A methionine on one helix of the DUF4287 domain-containing protein from Bacteroidota lies at the heart of the site studied here, about a turn from a histidine and a glycine. This protein is the target, and the binder is an antibody Fv with a heavy and a light chain. Every structure and binding outcome below is a computed prediction, not a measurement.

Target sequence: MSFQAYLDNIKTKTGNSADQFKKLAEKKGFVKKNDLTEGTKAGDIIKWLKEGYDLGHGHAMVLVAYFKGKRE

Starting design: VH: QVQLVQSGAEVKKPGSSVKVSCKASGGTNRIYFISWVRQAPGQGLEYLGEVFFIFGVTNYNKKFKGRVTITADKSTSTAYMELSSLRSEDTAVYYCARADLTPEDFGRGLQYWGQGTMVTVSS VL: DVVMTQSPLSLPVTLGQPASISCRSSQSLLDSDGDNYLNWFQQRPGQSPRRLIYKGSNRSSGVPDRFSGSGSGTDFTLKISRVEAEDVGVYYCMQNWYETLTFGQGTKLEIK

Modelled complex:
């Protein structure tokens, strides 16, 4: 299974692309450029995604990797 | 076949640290978690944390706040768990477990387990 | 943290008879797609845990069909239709919906 296939599943489930989530994370102050902001932990983002978008842990971790610049 | 092979047993003094290795081999899926779970003698199972192996992203059980550090070395396909400030209550078998991600299940299902590493903390 | 409560904690069974183990979660494990994030593990004496069931009812590869999982939300059951000698060990439920994985206390299955 490709990394893109996981991102496609997230879009199907939530209606948001990985880029749309990245922009939301930037607005929340979690992400700047291709990294998490200082003091932001993966757990903060995971909680935000679960509470706001009903994303499970695996989906959330894929997005965290995306926010950190991983694409494959 | 996925295999997880852990480093050997350790005897430690209180206040020291232990670092356990978990070498993964086999399988066709490159996207997976390595989780660490411990079992004190005669007791149940307790989660310590995990690493999203290829990306190095970690998540920890808050109960162990600051005492657990989990890392991944992609060049050797090895994950590490380090537990610091050891106490007698940390005496346990420490397991690594692997969970492959699937399109339908992004959970941490812990499909594969290492053989376990006994860590004994005594003076 | 999500508390997982198993019942019974000790389960003596006659060979060839059915066995049933209950697991209750302090919070729902059901997601919006209808998937239950509940797993069952078997730990034979002296061995590492082995996954039997994932997502509440799916058997892992190589697990005999005498093992079945059922339930939803907060209440789950593992059934063994005919207990064999090799089934001796401790059984654990585990939730993997929430950030911290949590396990039940374990159910020790014994042949009487």
């Amino acid at each position: 299974m490709s990394f893109q296939a996981y991102l496609d599943n997230i879009k199907t489930k939530t209606g948001n692309s990985a880029d749309q989530f990245k922009k939301l994370a930037e607005k929340k102050g979690f992400v700047k450029k291709n990294d998490l902001t200082e003091g932001t932990k993966a757990g903060d983002i995971i909680k935000w995604l679960k509470e706001g978008y009903d994303l499970g842990h695996g989906h959330a971790m894929v997005l965290v990797a995306y926010f950190k610049g991983k694409r494959e | 076949q996925v295999q997880l092979v852990q480093s050997g047993a350790e005897v430690k003094k209180p206040g020291s640290s232990v670092k356990v290795s978990c070498k993964a081999s086999g399988g066709t899926n490159r996207i997976y978690f390595i989780s660490w779970v411990r079992q004190a003698p005669g007791q149940g199972l307790e989660y310590l944390g995990e690493v999203f192996f290829i990306f190095g992203v970690t998540n920890y059980n808050k109960k162990f706040k600051g005492r657990v550090t989990i890392t991944a070395d992609k060049s050797t396909s090895t994950a590490y768990m380090e537990l610091s400030s050891l106490r007698s209550e940390d005496t346990a078998v420490y397991y690594c477990a692997r969970a492959d991600l699937t399109p339908e299940d992004f959970g941490r299902g812990l499909q594969y387990w290492g053989q376990g590493t006994m860590v004994t903390v005594s003076s | 943290d999500v508390v997982m409560t198993q019942s019974p904690l000790s389960l003596p069974v006659t060979l060839g008879q059915p066995a049933s183990i209950s697991c209750r979660s302090s919070q729902s494990l059901l997601d919006s797609d209808g998937d239950n994030y509940l797993n069952w593990f078997q730990q034979r004496p002296g061995q590492s845990p082995r996954r039997l069931i994932y997502k509440g009812s799916n058997r892992s590869s190589g697990v005999p069909d005498r093992f079945s999982g059922s339930g939803s939300g907060t209440d789950f059951t593992l059934k063994i239709s005919r207990v064999e000698a090799e089934d001796v060990g401790v059984y654990y439920c585990m939730q993997n919906w929430y950030e911290t994985l949590t396990f039940g206390q374990g159910t020790k299955l014994e042949i009487k």

Residues are numbered sequentially along each chain, not by an antibody scheme, and the binder's are marked heavy or light. At the start, CDR-H1 and CDR-H2 gather around target M61, CDR-H3 reaches target Y6 and H59, and the light chain meets target K13, K50 and D54. Each step makes one edit to the parent, meaning the best design so far.

## Step 1: heavy F52Y

This edit adds a hydroxyl to heavy F52, a CDR-H2 ring resting on target M61 and V62. The variant is predicted to be a far worse binder than the parent. It has no reliable modelled pose, so its contacts are unknown. The hydroxyl may lack either room or a hydrogen-bond partner on this nonpolar patch.

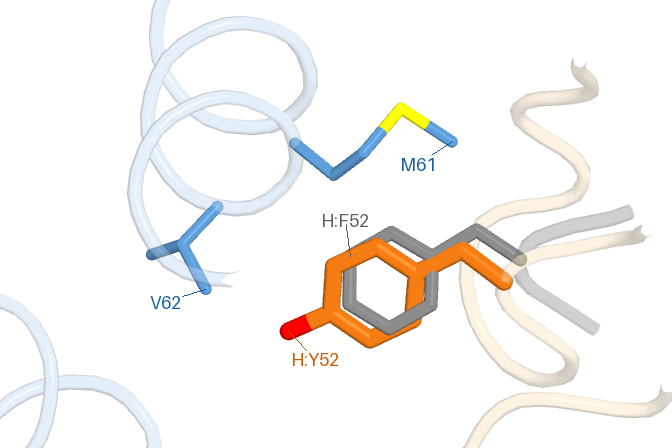
Heavy F52Y beside target M61 and V62, with the old side chain gray, the new one orange and target residues blue. Dashes in these pictures mark polar contacts in a single prediction; the text counts only contacts that most of the models share.

## Step 2: heavy R30I

Heavy R30, in CDR-H1, only grazes target E72. With isoleucine in its place, predicted affinity stays about where it was, and the parent is retained. The isoleucine makes no lasting contact with the target. Opposite charges can look like a useful pair, but this fleeting one apparently contributes little.

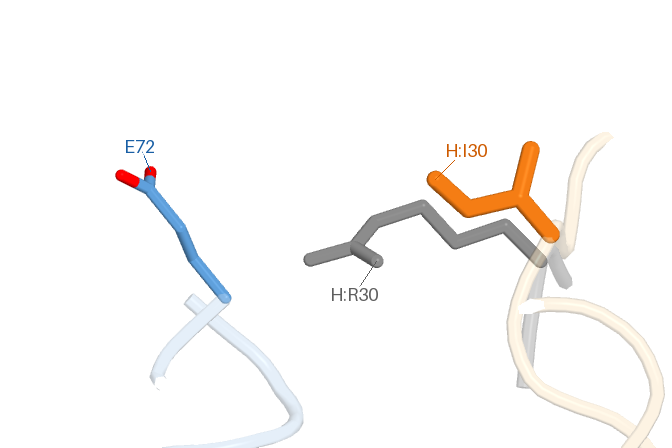
Heavy R30I, shown with target E72.

## Step 3: heavy F52R

Arginine now replaces the ring that covers target M61 and V62. After heavy F52R, computed affinity is far lower, and the binder cannot be placed with confidence. Burying a charge against methionine and valine is probably costly, which would fit the result with the polar tyrosine.

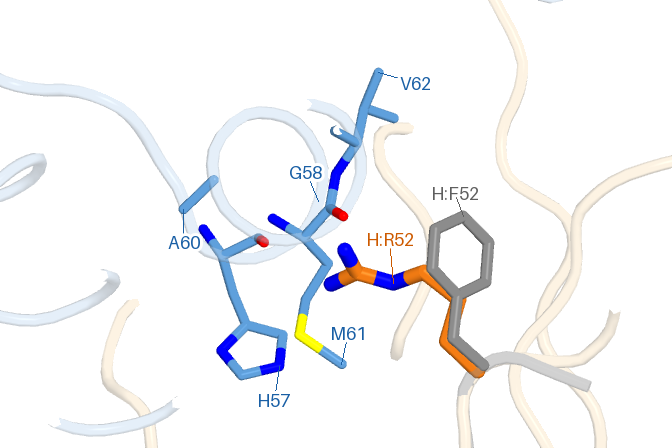
Heavy F52R laid onto the parent's pose, near target H57, G58, M61 and V62.

## Step 4: heavy I31Y

Heavy I31, in CDR-H1, touches only target Y6. Changing it to tyrosine renders the binder far more potent in the prediction, and this variant becomes the parent.

The tyrosine keeps target Y6 and also reaches S2 and F3. Elsewhere, heavy F55 picks up target E72, while heavy N59 leaves target H57 and heavy F106 leaves target N9. The likely source of the gain is a broad ring covering aromatic surface that the shorter isoleucine could not reach.

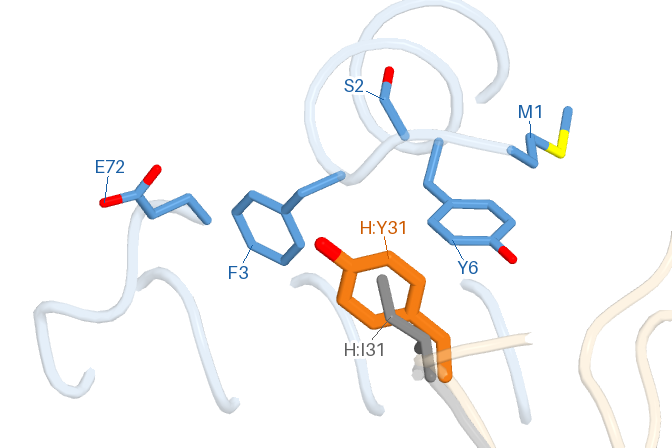
Heavy I31Y among target M1, S2, F3, Y6 and E72.

## Step 5: heavy F55K

Heavy F55, in CDR-H2, lies against target F3, A65, K70 and E72. Should it become lysine, recognition of the target is expected to deteriorate sharply.

The lysine still touches target F3, A65 and K70, and it hydrogen-bonds to the backbone of target K70 and E72. Heavy F52 and N59 gain contacts too. Exposed hydrogen bonds compete with water, however, and probably cannot repay the loss of a flat nonpolar ring.

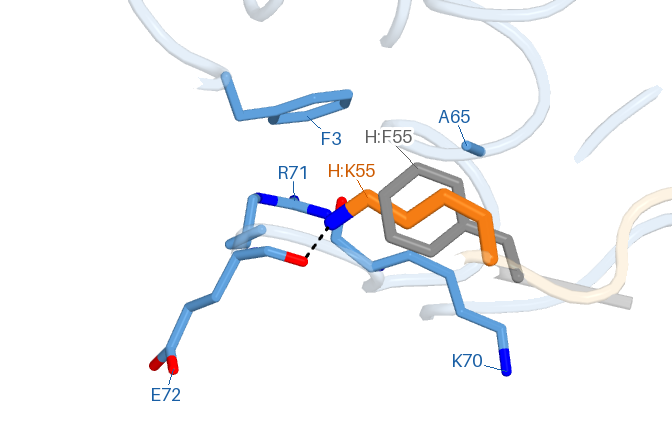
Heavy F55K with target F3, A65, K70 and E72.

## Step 6: heavy Y31R

Arginine replaces the tyrosine spanning target S2, F3 and Y6. This variant is modelled as a far worse binder than the parent. The arginine retains target F3 and Y6 and bonds to the backbone of target M1, but gives up S2. A flexible, charged chain seems a poor substitute for a ring beside these aromatics.

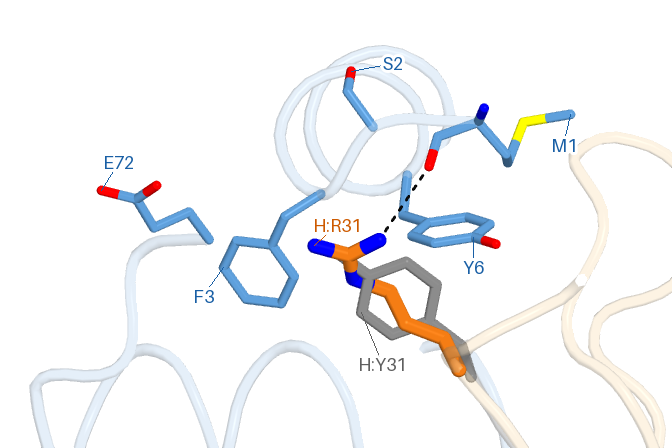
Heavy Y31R with target M1, S2, F3 and Y6.

## Step 7: light E99L

Light E99, in CDR-L3, brushes target I46, K47, K50 and H57. In the event of a change to leucine, affinity is predicted to stay put, so the edit is not carried forward. Leucine settles against target G43 and I46, and the backbone of light W97 gains a hydrogen bond to target K50. The new packing may merely offset a lost attraction to the target's lysines.

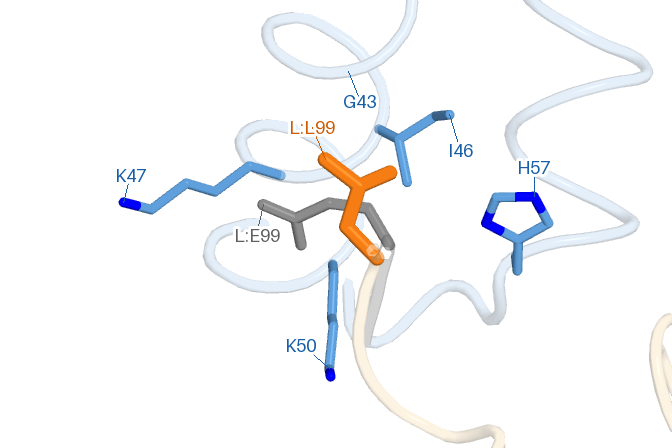
Light E99L with target G43, I46, K47, K50 and H57.

## Step 8: heavy F55W

This edit enlarges the ring that meets target F3, A65, K70 and E72. After heavy F55W, predicted affinity is much lower. Tryptophan adds target V62 and a hydrogen bond to the backbone of target E72, while heavy Y31 loses target S2. The extra bulk may disturb neighboring packing, though the contacts do not clearly explain so large a drop.

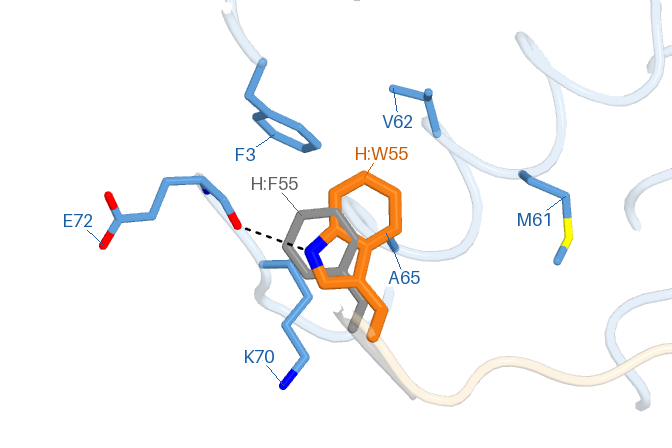
Heavy F55W with target F3, V62, A65, K70 and E72.

## Step 9: heavy F33N

Heavy F33, in CDR-H1, covers target G58 and M61. Asparagine here is predicted to render the binder far less potent, and no dependable pose emerges. Glycine and methionine offer no polar side chain to pair with, so a small amide probably sheds water for little return.

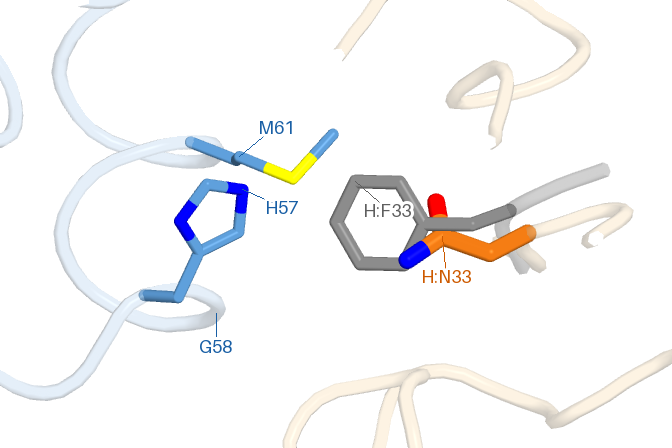
Heavy F33N beside target H57, G58 and M61.

## Step 10: heavy F106M

In the current parent, heavy F106 of CDR-H3 rests only on target H59. Should methionine replace it, recognition is predicted to improve, and the edit joins heavy I31Y in a new parent.

Methionine touches target Y6, G58 and H59, and its backbone hydrogen-bonds to that of G58. The phenylalanine made these contacts in the starting design, so they are largely recovered ones. A flexible nonpolar chain may let the loop seat more easily alongside heavy Y31.

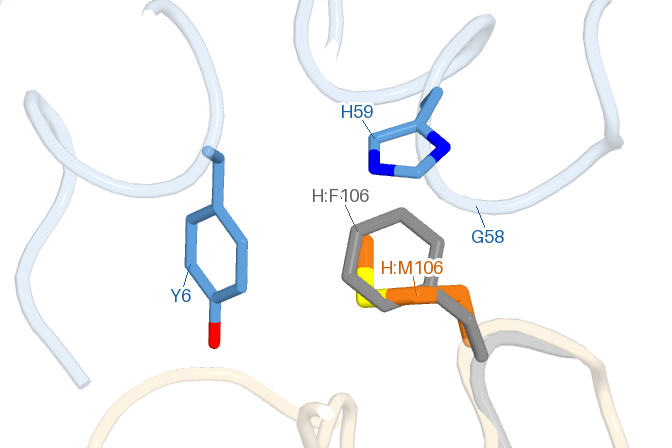
Heavy F106M beside target Y6, G58 and H59.

## Step 11: light W97F

Light W97, in CDR-L3, leans on target K50 and G56. The phenylalanine variant is computed to be about as good a binder as the parent, which stays in place. The smaller ring loses target G56 but keeps K50, to which its backbone also hydrogen-bonds. Either aromatic appears sufficient against that lysine.

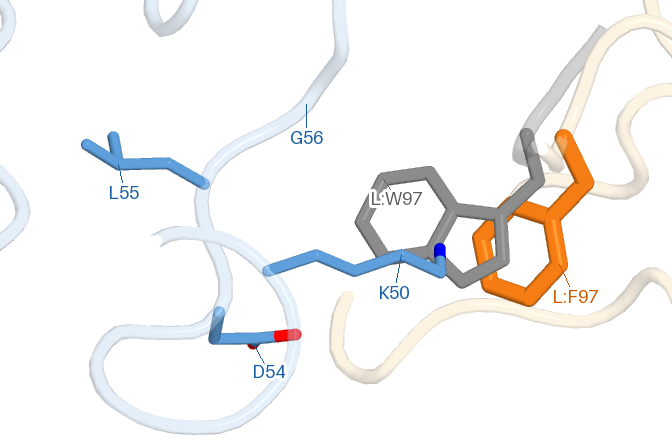
Light W97F with target K50, D54, L55 and G56.

## Step 12: heavy Y31F

This edit removes the hydroxyl from the ring lying on target S2, F3 and Y6. In that event, affinity is expected to decrease. Phenylalanine touches the same residues, so the contacts do not explain the loss. The hydroxyl seems to contribute, although no hydrogen bond is modelled for it.

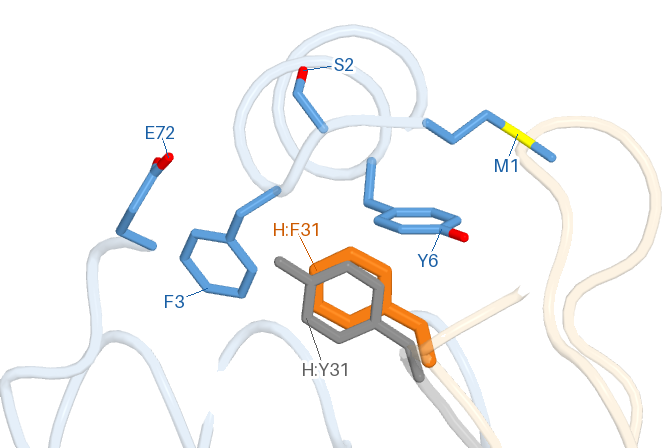
Heavy Y31F with target S2, F3 and Y6.

## Step 13: heavy F33L

Leucine replaces the ring over target G58 and M61. After heavy F33L, modelled affinity is about the same, and the parent keeps its phenylalanine. Leucine only skims target H57 and M61. Read alongside the asparagine result, this suggests that nonpolar character matters more here than close packing by a ring.

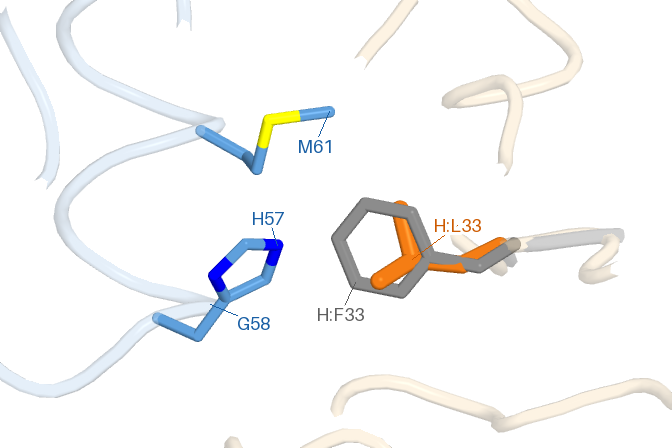
Heavy F33L beside target H57, G58 and M61.

## Step 14: heavy M106H

Heavy M106 contacts target Y6, G58 and H59 and shares a backbone hydrogen bond with G58. Histidine renders the binder less potent in the prediction. The backbone bond survives, but the residue now packs against target G56 alone, and heavy N59 loses target I46. Methionine's advantage therefore probably involves its side-chain packing, beyond the backbone bond.

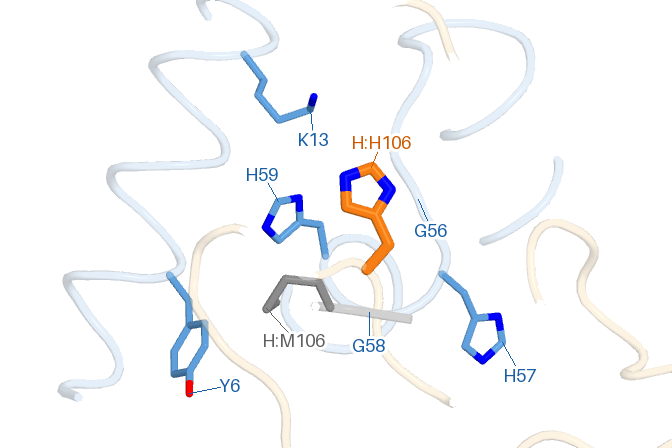
Heavy M106H with target Y6, G56, G58 and H59.

## Step 15: heavy F52L

Heavy F52 still sits on target M61 and V62. Should it become leucine, predicted recognition continues essentially unaltered, and the parent stands. Leucine holds target M61 but not V62, while heavy N59 gains target M61 and heavy L101 loses target G58. Unlike tyrosine and arginine, leucine adds neither polarity nor length, which may be why it is tolerated.

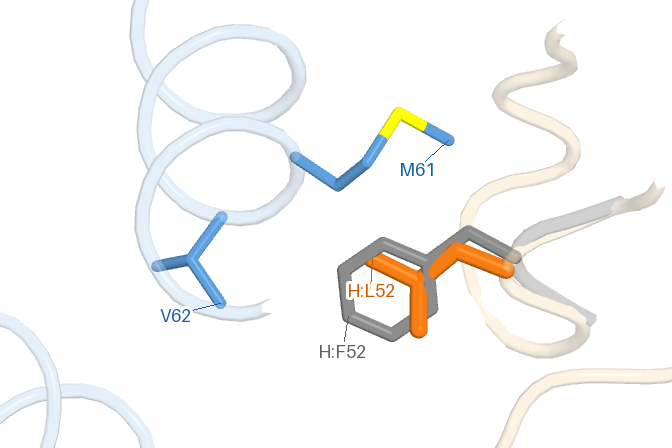
Heavy F52L beside target M61 and V62.

## Step 16: heavy E50D

Heavy E50, in CDR-H2, presses against target H57 and hydrogen-bonds to it. The aspartate variant is predicted to be a far worse binder than the parent. Shorter by one methylene, it loses the bond and scarcely reaches target H57 or M61, although heavy N59 now touches that histidine. Since the charge is unchanged, reach is the likely issue.

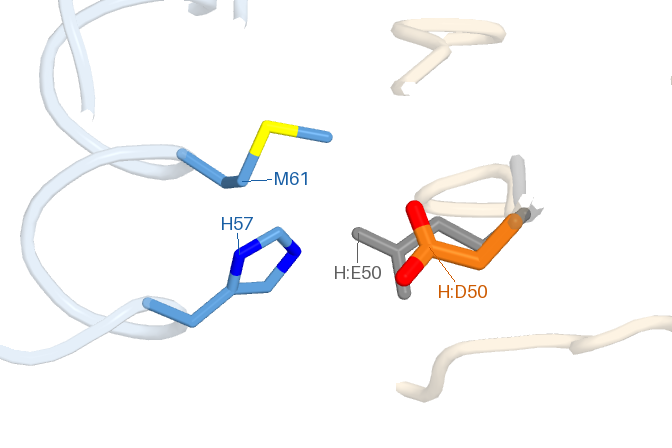
Heavy E50D beside target H57 and M61.

## Step 17: heavy V57W

Heavy V57, in CDR-H2, nestles among target M61, V64, A65 and K68. With tryptophan in its place, affinity is expected to fall steeply. No trustworthy pose is available to show why, but a double ring probably cannot fit where valine meets the helix.

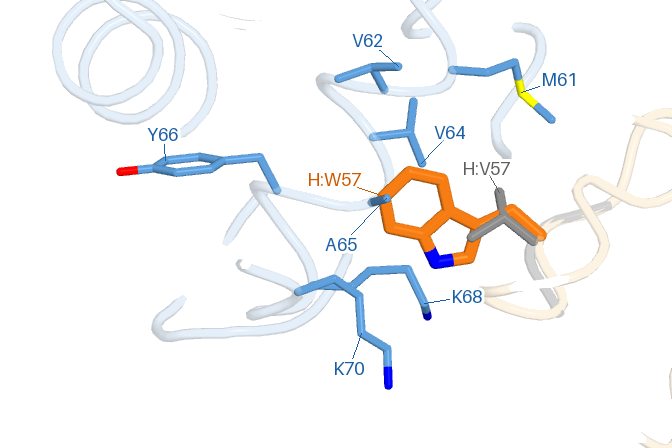
Heavy V57W laid onto the parent's pose, near target M61, V64, A65 and K68.

## The final design

The best design carries heavy I31Y+F106M and is predicted to bind far better than the start, with a confidently modelled interface.

Final design: VH: QVQLVQSGAEVKKPGSSVKVSCKASGGTNRYYFISWVRQAPGQGLEYLGEVFFIFGVTNYNKKFKGRVTITADKSTSTAYMELSSLRSEDTAVYYCARADLTPEDMGRGLQYWGQGTMVTVSS VL: DVVMTQSPLSLPVTLGQPASISCRSSQSLLDSDGDNYLNWFQQRPGQSPRRLIYKGSNRSSGVPDRFSGSGSGTDFTLKISRVEAEDVGVYYCMQNWYETLTFGQGTKLEIK

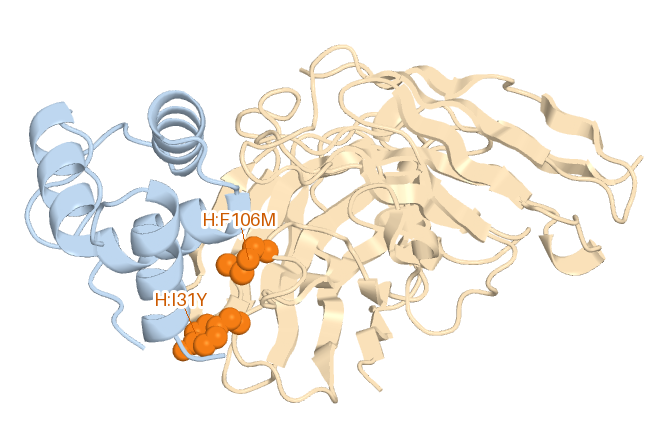
The whole final complex, with the target pale blue, the binder pale orange and the side chains that differ from the start as orange spheres.

## What this target wants

The predictions favor well-sized nonpolar side chains around target M61. Phenylalanine or leucine serves at heavy 33 and at heavy 52, each tested separately, with compact valine at heavy 57 and phenylalanine at heavy 55. Against target F3 and Y6, they favor tyrosine at heavy 31, even over phenylalanine. Methionine at heavy 106 suits target Y6, G58 and H59, and heavy 50 appears to need glutamate's reach to bond with target H57. Heavy 30, light 97 and light 99 are indifferent to the edits tried.

The predictions argue against polar or charged replacements at heavy 33, 52 and 55, arginine at heavy 31, histidine at heavy 106, a shorter acid at heavy 50, and tryptophan at heavy 55 or 57. New hydrogen bonds to the target's backbone do not appear to compensate for a side chain of unsuitable size or polarity.